# Minibinder variants against a DC1 domain-containing protein

Target, a DC1 domain-containing protein from Mesangiospermae: MMYSTSKSFRKETSITNTKCSEISHFSHPKHKLRFEYSEFPFKCDGCKEVGIGLRYKCSSICDYDLHMHCAIPSPSLYHPFYPKCSFQFLSKPPGNIPRYCNACEKGVTGFVYHCMTCGFDLHPCCAKLPMVLDDGEIKLYLYRKVSSPCHRCGQKGRSWSYRSSCKKCNLHVACVREIQRL

Starting binder, 66 residues: MTKREFRRRLEELKKKYGGPERDVTVLGFLLAVGSYRGMREAIEKIPNERRRRAARELLDEFIASQ

In silico complex, binder last:
């Protein structure tokens, strides 16, 4: 039985429905952050990647937004693609060297899940990508590696990809993020 | 209209007016994640004017049927 994003999120929705509140967050200590829904894309000030939908936004005049997973992060995480890694949430990447997300191959400059043993890095939004997207008509499965070219950029690559069972959709997660900025 | 029918008609527009398969792939993905705003923006980037207009009408028809 494959994961379903709608089923997983429906179980958690009843809990989040009672969280119409403000929080304090270490990354924005001056003001509270208020839980809300955004119809439009926003840039997460934690992980620096685009988000849409649920967010925590500064309750004052600051232009400060966090993904749900950046606002209330799990302190650690295991990912099925890396079963030997224990990823720890860090507010910034360790060291002073450029680091790149293993999922999307884009730079990591803010909040990150980092594995000290393996040296792998994942943006929180990448680490939390659903393993299956199911709209009732088609299913898209997340793969760590797909050898065929991406249907958006035409390139092969090492990034994770969403692929449909009929193979008509094969998209790098970096290309997915680019599409979402539309 | 169903999502299956929407995807089928989107393929037909590509066959009729030409253009890259990736436009169909992008719109199909945006439909799968439920982003109507993203679909409108992607449609407006279709270079072929007739294809763009037909796709806009198709999306409007789909949304109205939901």
């Amino acid at each position: 039985m494959m994961y379903s994003t709608s089923k997983s999120f429906r179980k958690e929705t009843s809990i989040t429905n009672t969280k119409c509140s403000e929080i304090s967050h270490f990354s924005h200590p001056k003001h509270k952050l208020r839980f809300e829904y955004s119809e439009f894309p926003f840039k997460c000030d934690g992980c620096k990647e685009v988000g849409i939908g649920l967010r925590y936004k500064c309750s004052s005049i600051c232009d400060y937004d966090l993904h749900m997973h950046c606002a209330i992060p799990s302190p650690s995480l295991y990912h099925p693609f890396y079963p030997k890694c224990s990823f720890q949430f860090l507010s910034k990447p360790p060291g002073n060297i450029p680091r790149y997300c293993n999922a999307c191959e884009k730079g990591v400059t803010g909040f990150v899940y980092h594995c000290m043993t393996c040296g792998f890095d994942l943006h929180p939004c990448c680490a939390k990508l659903p393993m299956v997207l199911d709209d009732g008509e088609i299913k898209l499965y997340l793969y760590r590696k797909v050898s065929s070219p991406c249907h958006r950029c035409g390139q092969k690559g090492r990034s994770w990809s969403y692929r449909s069972s009929c193979k008509k959709c094969n998209l790098h997660v970096a290309c997915v993020r680019e599409i979402q900025r539309l | 209209m169903t999502k299956r029918e929407f995807r089928r008609r989107l393929e037909e527009l590509k066959k009729k007016y030409g253009g890259p398969e990736r436009d169909v792939t992008v719109l199909g993905f945006l439909l799968a994640v439920g982003s109507y705003r993203g679909m409108r923006e992607a449609i407006e980037k279709i270079p072929n004017e007739r294809r763009r207009r037909a796709a806009r009408e198709l999306l409007d028809e789909f949304i109205a049927s939901q």

All structures and outcomes here were computed, and none was tested experimentally.

The site included a hydrophobic patch of target L133, L140, L171, V176 and I179, which faced binder helix 2. Helix 1 presented basic side chains to an acidic edge at target D135 and E137, while helix 3 reached target F40, P41 and L182. Each variant was built on and compared with the template, the best design up to that point. Edits always refer to binder residues.

## Helix 2, its adjoining loop and the acidic edge

A32->L was predicted to strengthen binding greatly. Alanine had touched only target D135, whereas leucine also reached L133, I138 and L140, and binder F29 gained contact with target I179. The longer side chain probably filled hydrophobic space that a methyl group left open. This variant became the template.

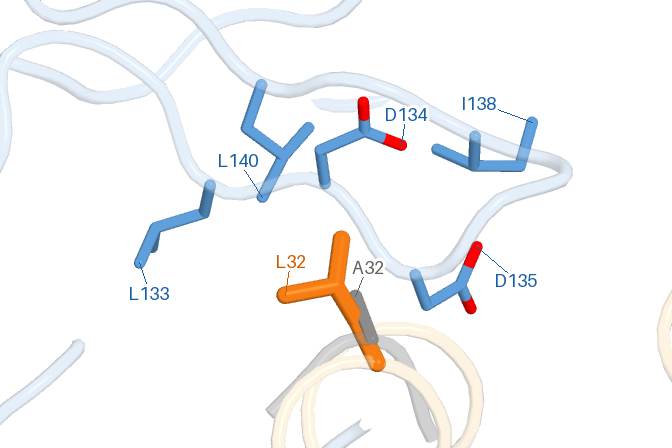
A32->L, with the old side chain in gray, the new one in orange, and target L133, D135, I138 and L140 in blue. In every panel, a dashed line is a polar contact in that particular model; a bond that most other predictions lack is treated as absent in the text.

With G34->Y, predicted affinity was far lower. This loop glycine had made no steady target contact, and the variant could not be placed reliably. Glycine may have allowed a turn or a close fit that tyrosine could not, and it stayed.

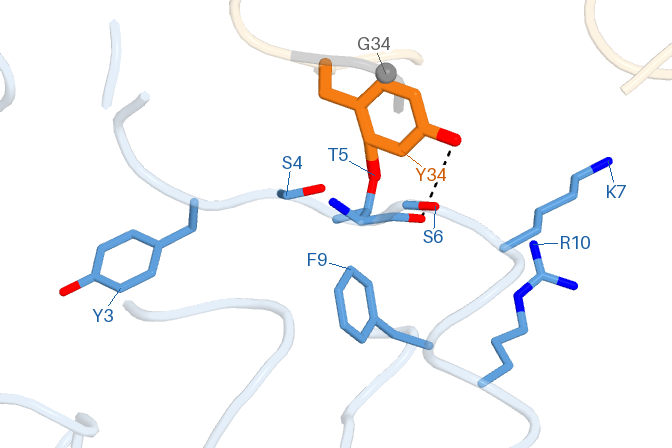
G34->Y with target Y3, K7, F9 and R10.

The K3->H variant was expected to be a far weaker binder. In helix 1, lysine had rested against target D135 and hydrogen-bonded to its backbone. With histidine, the binding arrangement was uncertain, perhaps because a shorter, mostly neutral side chain suited the acidic edge poorly. The template kept K3.

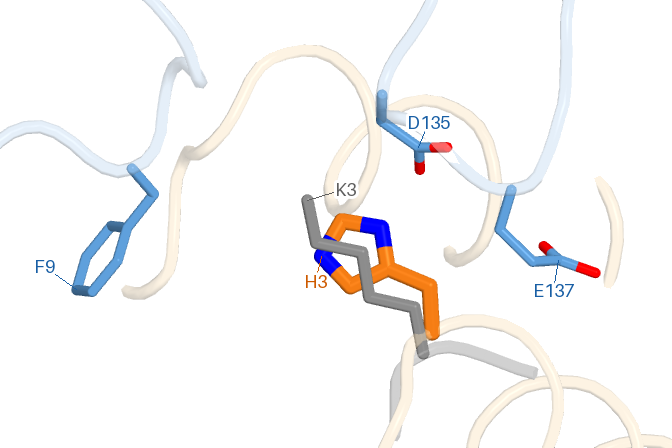
K3->H, overlaid on the template's pose, with target F9, D135 and E137.

L32->F was predicted to weaken binding. The ring kept leucine's partners and added target D134, but the contacts of binder K3 and R4 with target D135 and E137 were rearranged. The extra bulk may have disturbed helix 1, and leucine was retained.

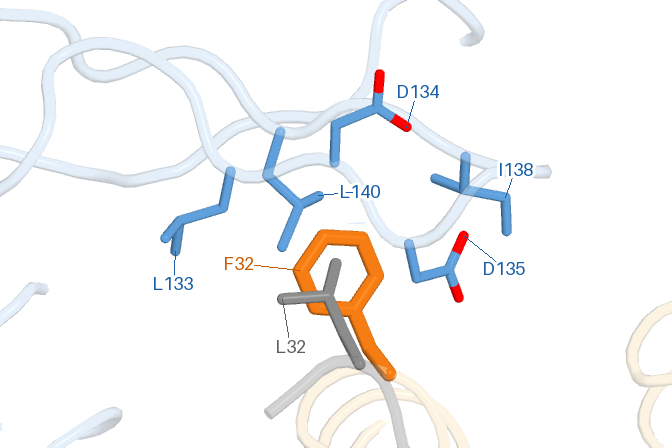
L32->F among target L133, D134, D135, I138 and L140.

## The hydrophobic patch and helix 3

Together, T25->V and K45->F gave higher predicted affinity. Valine kept threonine's contacts with target H151 and L171 and added C169, while F45 only grazed target L182, against which lysine had packed. Replacing a hydroxyl with a methyl beside target L171 plausibly helped, although neither edit was tested alone. Both entered the template.

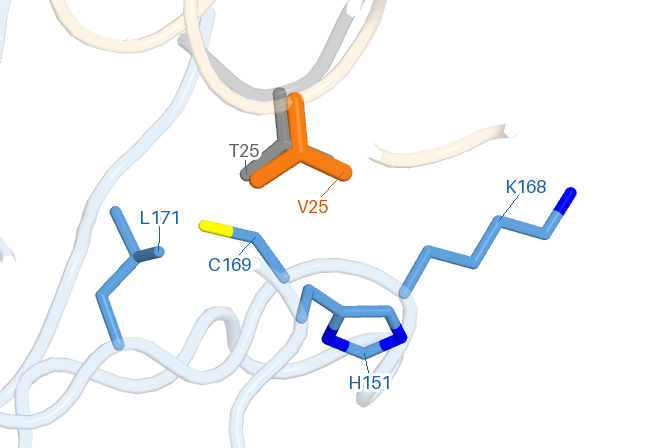
T25->V beside target H151, K168, C169 and L171.

The variant pairing K3->H with G38->F was predicted to bind far worse and was set aside. Binder K3 had engaged target D135, and G38 had just brushed target L182; after the edits, no dependable complex emerged. K3->H had already been unfavorable alone, so the effect of the ring at position 38 remained unknown.

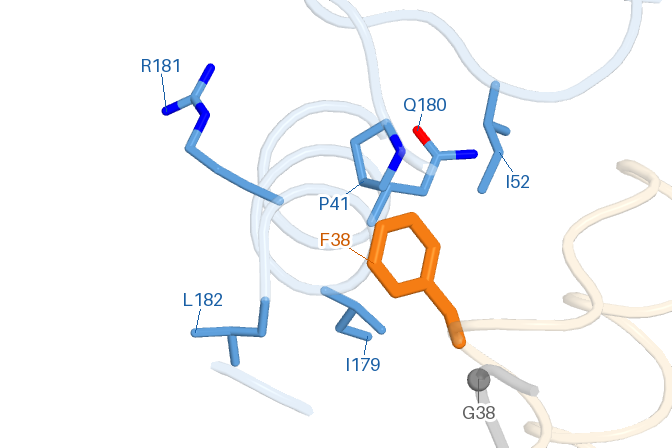
G38->F with target P41, I52, I179 and L182.

V26->L lowered predicted affinity sharply. Valine had sat against target I179, and the leucine variant had no well-defined position on the target. Both side chains are hydrophobic, which suggested a problem of length or shape. V26 stayed.

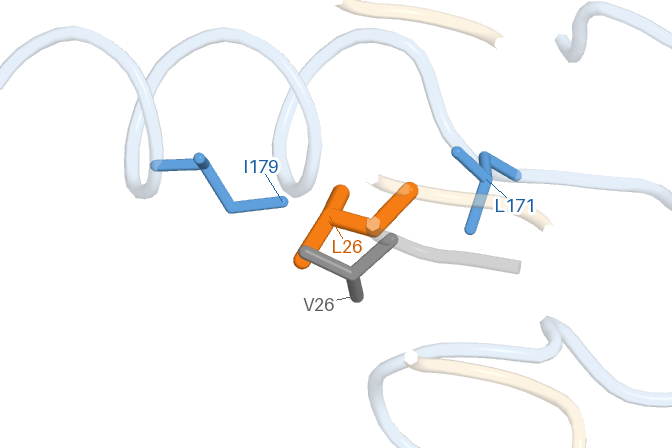
V26->L near target L171 and I179.

R37->W was predicted to weaken binding greatly. Arginine had lain against target F40 and donated a hydrogen bond to the backbone of target L182. Tryptophan lost both interactions and only skimmed L182, probably lacking arginine's flexible reach. The edit was dropped.

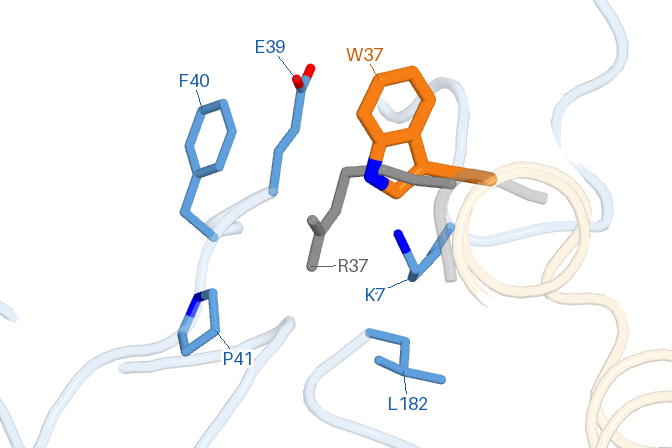
R37->W with target E39, F40, P41 and L182.

With L30->F, the design was expected to be a much weaker binder. Leucine had contacted target I179, and the ring added L171 and V176. However, the binder shifted: its V26 and F29 lost target I179, and its K3 stopped packing against target D135. The ring seemed to gain contacts at its neighbors' expense, and L30 remained.

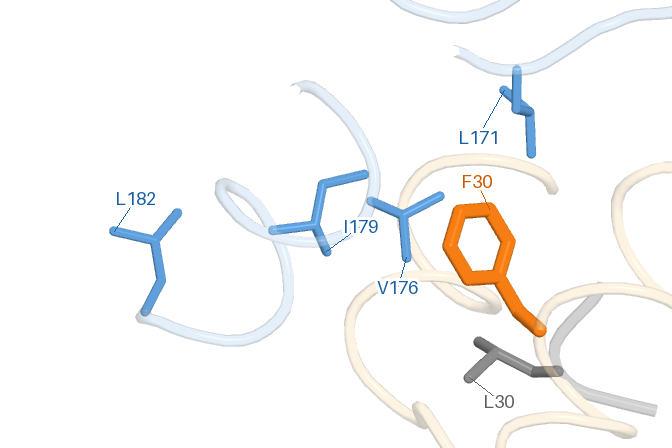
L30->F among target L171, V176, I179 and L182.

Predicted affinity was far lower after L31->H. Leucine had only marginal contact with target D135, and the variant could not be positioned with confidence. That contact did not explain so large a loss, though leucine may have supported the binder's own fold. The template was unchanged.

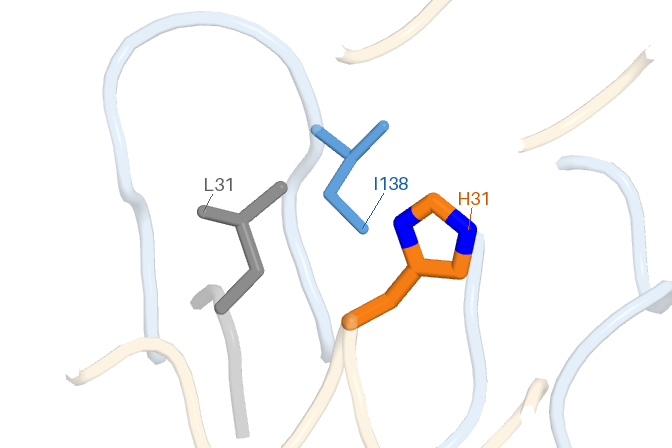
L31->H, overlaid on the template's pose, with target I138.

## The loop before helix 3 and the surrounding helices

The combination of S35->R, E41->I and F45->K was predicted to bind better. Serine had lacked a steady partner, whereas arginine reached target I52. Isoleucine kept glutamate's contact with target L182, perhaps as a better match for a nonpolar side chain, and the restored K45 stayed peripheral. Some contacts disappeared, including the hydrogen bond from binder R37 to target L182. No single edit could be credited, and all three were carried forward.

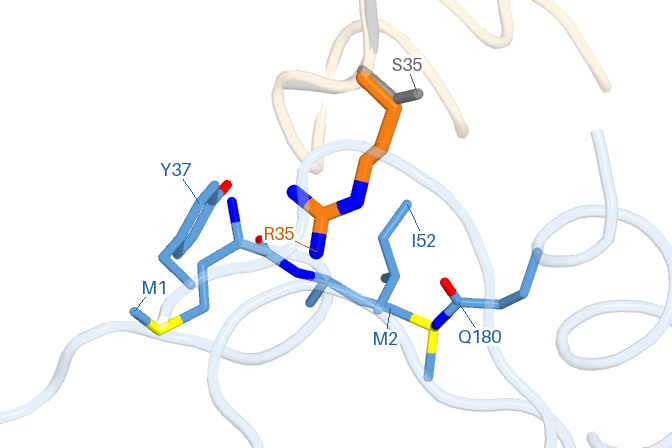
S35->R with target Y37, I52 and Q180.

The combination of V25->I, F29->S and R35->G was predicted to bind far worse, and it gave no reliable arrangement. Binder F29 had spanned target L133, L140, L171, V176 and I179, while V25 had met target H151 and L171, and R35 target I52. Losing the central ring was a likely cause, but the edits were not separated. None was kept.

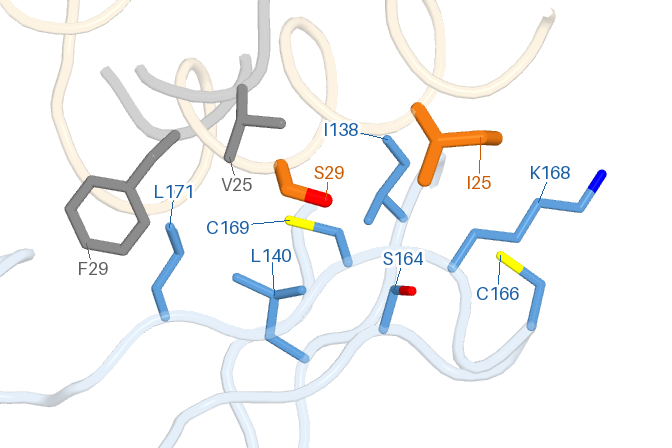
F29->S and V25->I with target I138, L140, C169 and L171.

G28->S, K45->M and R51->A left predicted affinity about the same. Serine came within grazing distance of target I138, methionine was as marginal at target L182 as lysine, and position 51 had no steady partner either way. Binder V25 regained target C169 without evident benefit, and the template stood.

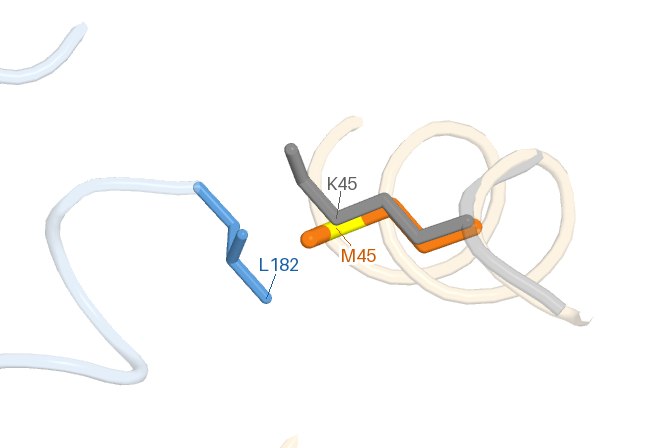
K45->M beside target L182.

A variant carrying R8->K, R40->E and K45->M was expected to bind about as well as the template, which it did not replace. Binder positions 8 and 40 had no lasting target contact before or after, and position 45 still only brushed target L182. This probably explained why even a charge reversal was tolerated.

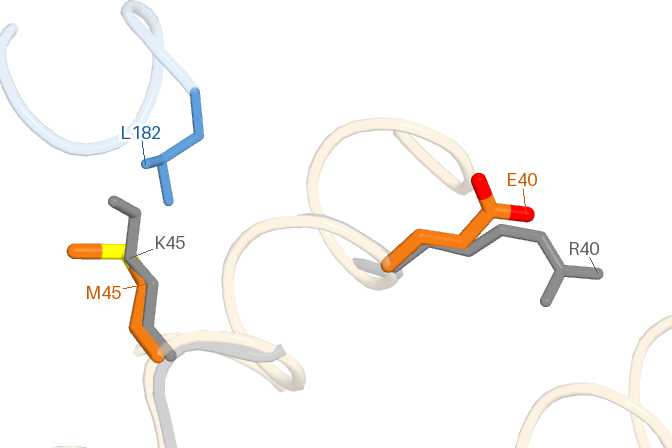
K45->M and R40->E with target L182.

## The charged flanks and the face of helix 2

R7->V with R37->E was predicted to weaken binding greatly. Valine lost arginine's salt bridge to target D135 and most of its contact with target I138, while glutamate lost target F40. New contacts from binder K3 to the acidic edge apparently did not compensate. Either edit could have dominated, and both arginines stayed.

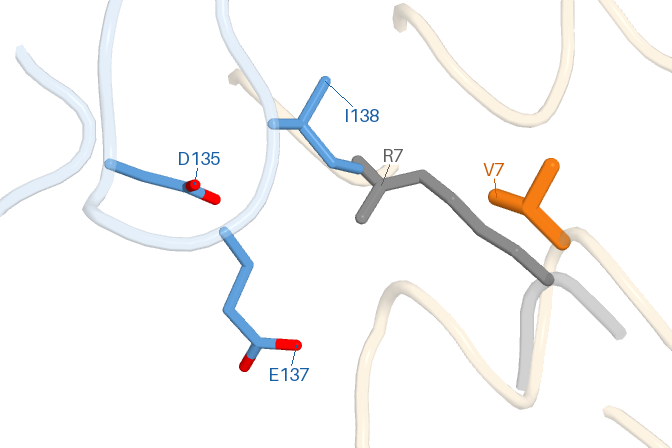
R7->V near target D135, E137 and I138.

After L32->V, V33->I and K45->R, predicted affinity was essentially unchanged. Valine reached the same target residues as leucine, suggesting that either branched aliphatic side chain could fill this space. I33 lightly touched target Q180, and R45 stayed at the fringe of target L182. Gains elsewhere, including a hydrogen bond from binder R35 to the backbone of target E39, brought no net advantage. The template was retained.

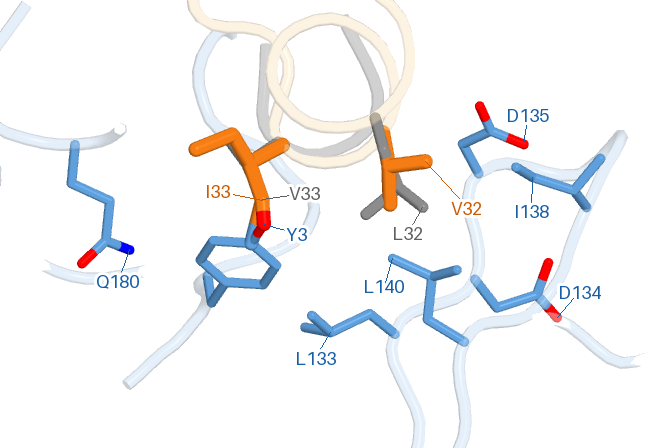
L32->V and V33->I with target L133, D135, I138, L140 and Q180.

The variant with V25->W and L31->Y was expected to be a far weaker binder and was not kept. V25 had fitted against target H151 and L171, with L31 at the margin of target D135. With the aromatic replacements, the binder's placement became uncertain, possibly through crowding at either position.

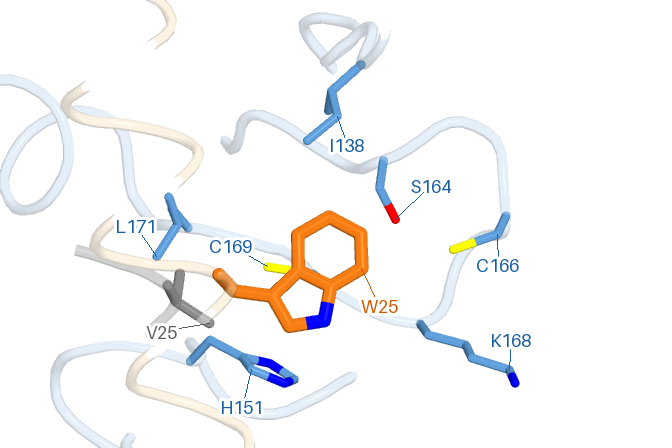
V25->W with target H151, K168, C169 and L171.

L30->F with R37->M gave much lower predicted affinity. The ring added target V176 and Q180 to leucine's contact with I179, and methionine kept arginine's contact with target F40. These contacts alone did not explain the loss, but it agreed with the earlier result for L30->F. Neither edit was adopted.

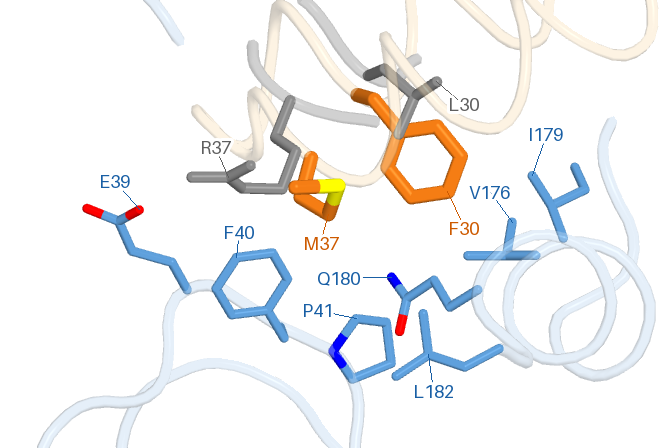
L30->F and R37->M with target F40, V176, I179 and Q180.

## The interface as a whole

The best design carried T25->V, A32->L, S35->R and E41->I. It had a confidently modelled interface and was predicted to bind far better than the starting binder.

Final sequence: MTKREFRRRLEELKKKYGGPERDVVVLGFLLLVGRYRGMRIAIEKIPNERRRRAARELLDEFIASQ

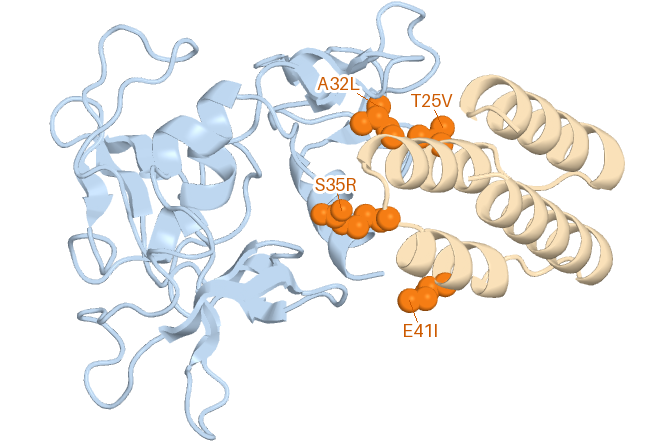
The final complex, with the target in pale blue, the binder in pale orange and side chains that differ from the start as orange spheres.

The predictions favored a closely fitted hydrophobic face on binder helix 2, with aromatic F29 across the target's patch, compact V25 by target H151 and L171, and V26 and L30 against target I179. Position 32 did best with a medium aliphatic side chain reaching target L133, I138 and L140. Leucine there gave the only improvement traced to a single edit, and valine appeared acceptable in combination.

Around this face, the predictions favored basic K3 and R7 at target D135, and R37 at target F40. Binder R35 and I41, facing target I52 and L182, were supported only as part of a group, while positions 8, 28, 40, 45 and 51 appeared tolerant.

The changes to avoid, by these predictions, were extra bulk at binder positions 26, 30 and 34, phenylalanine at 32, histidine at 3 or 31, and tryptophan at 37. Fit appeared to matter more than size, since a larger side chain could touch more of the target and still lower predicted affinity.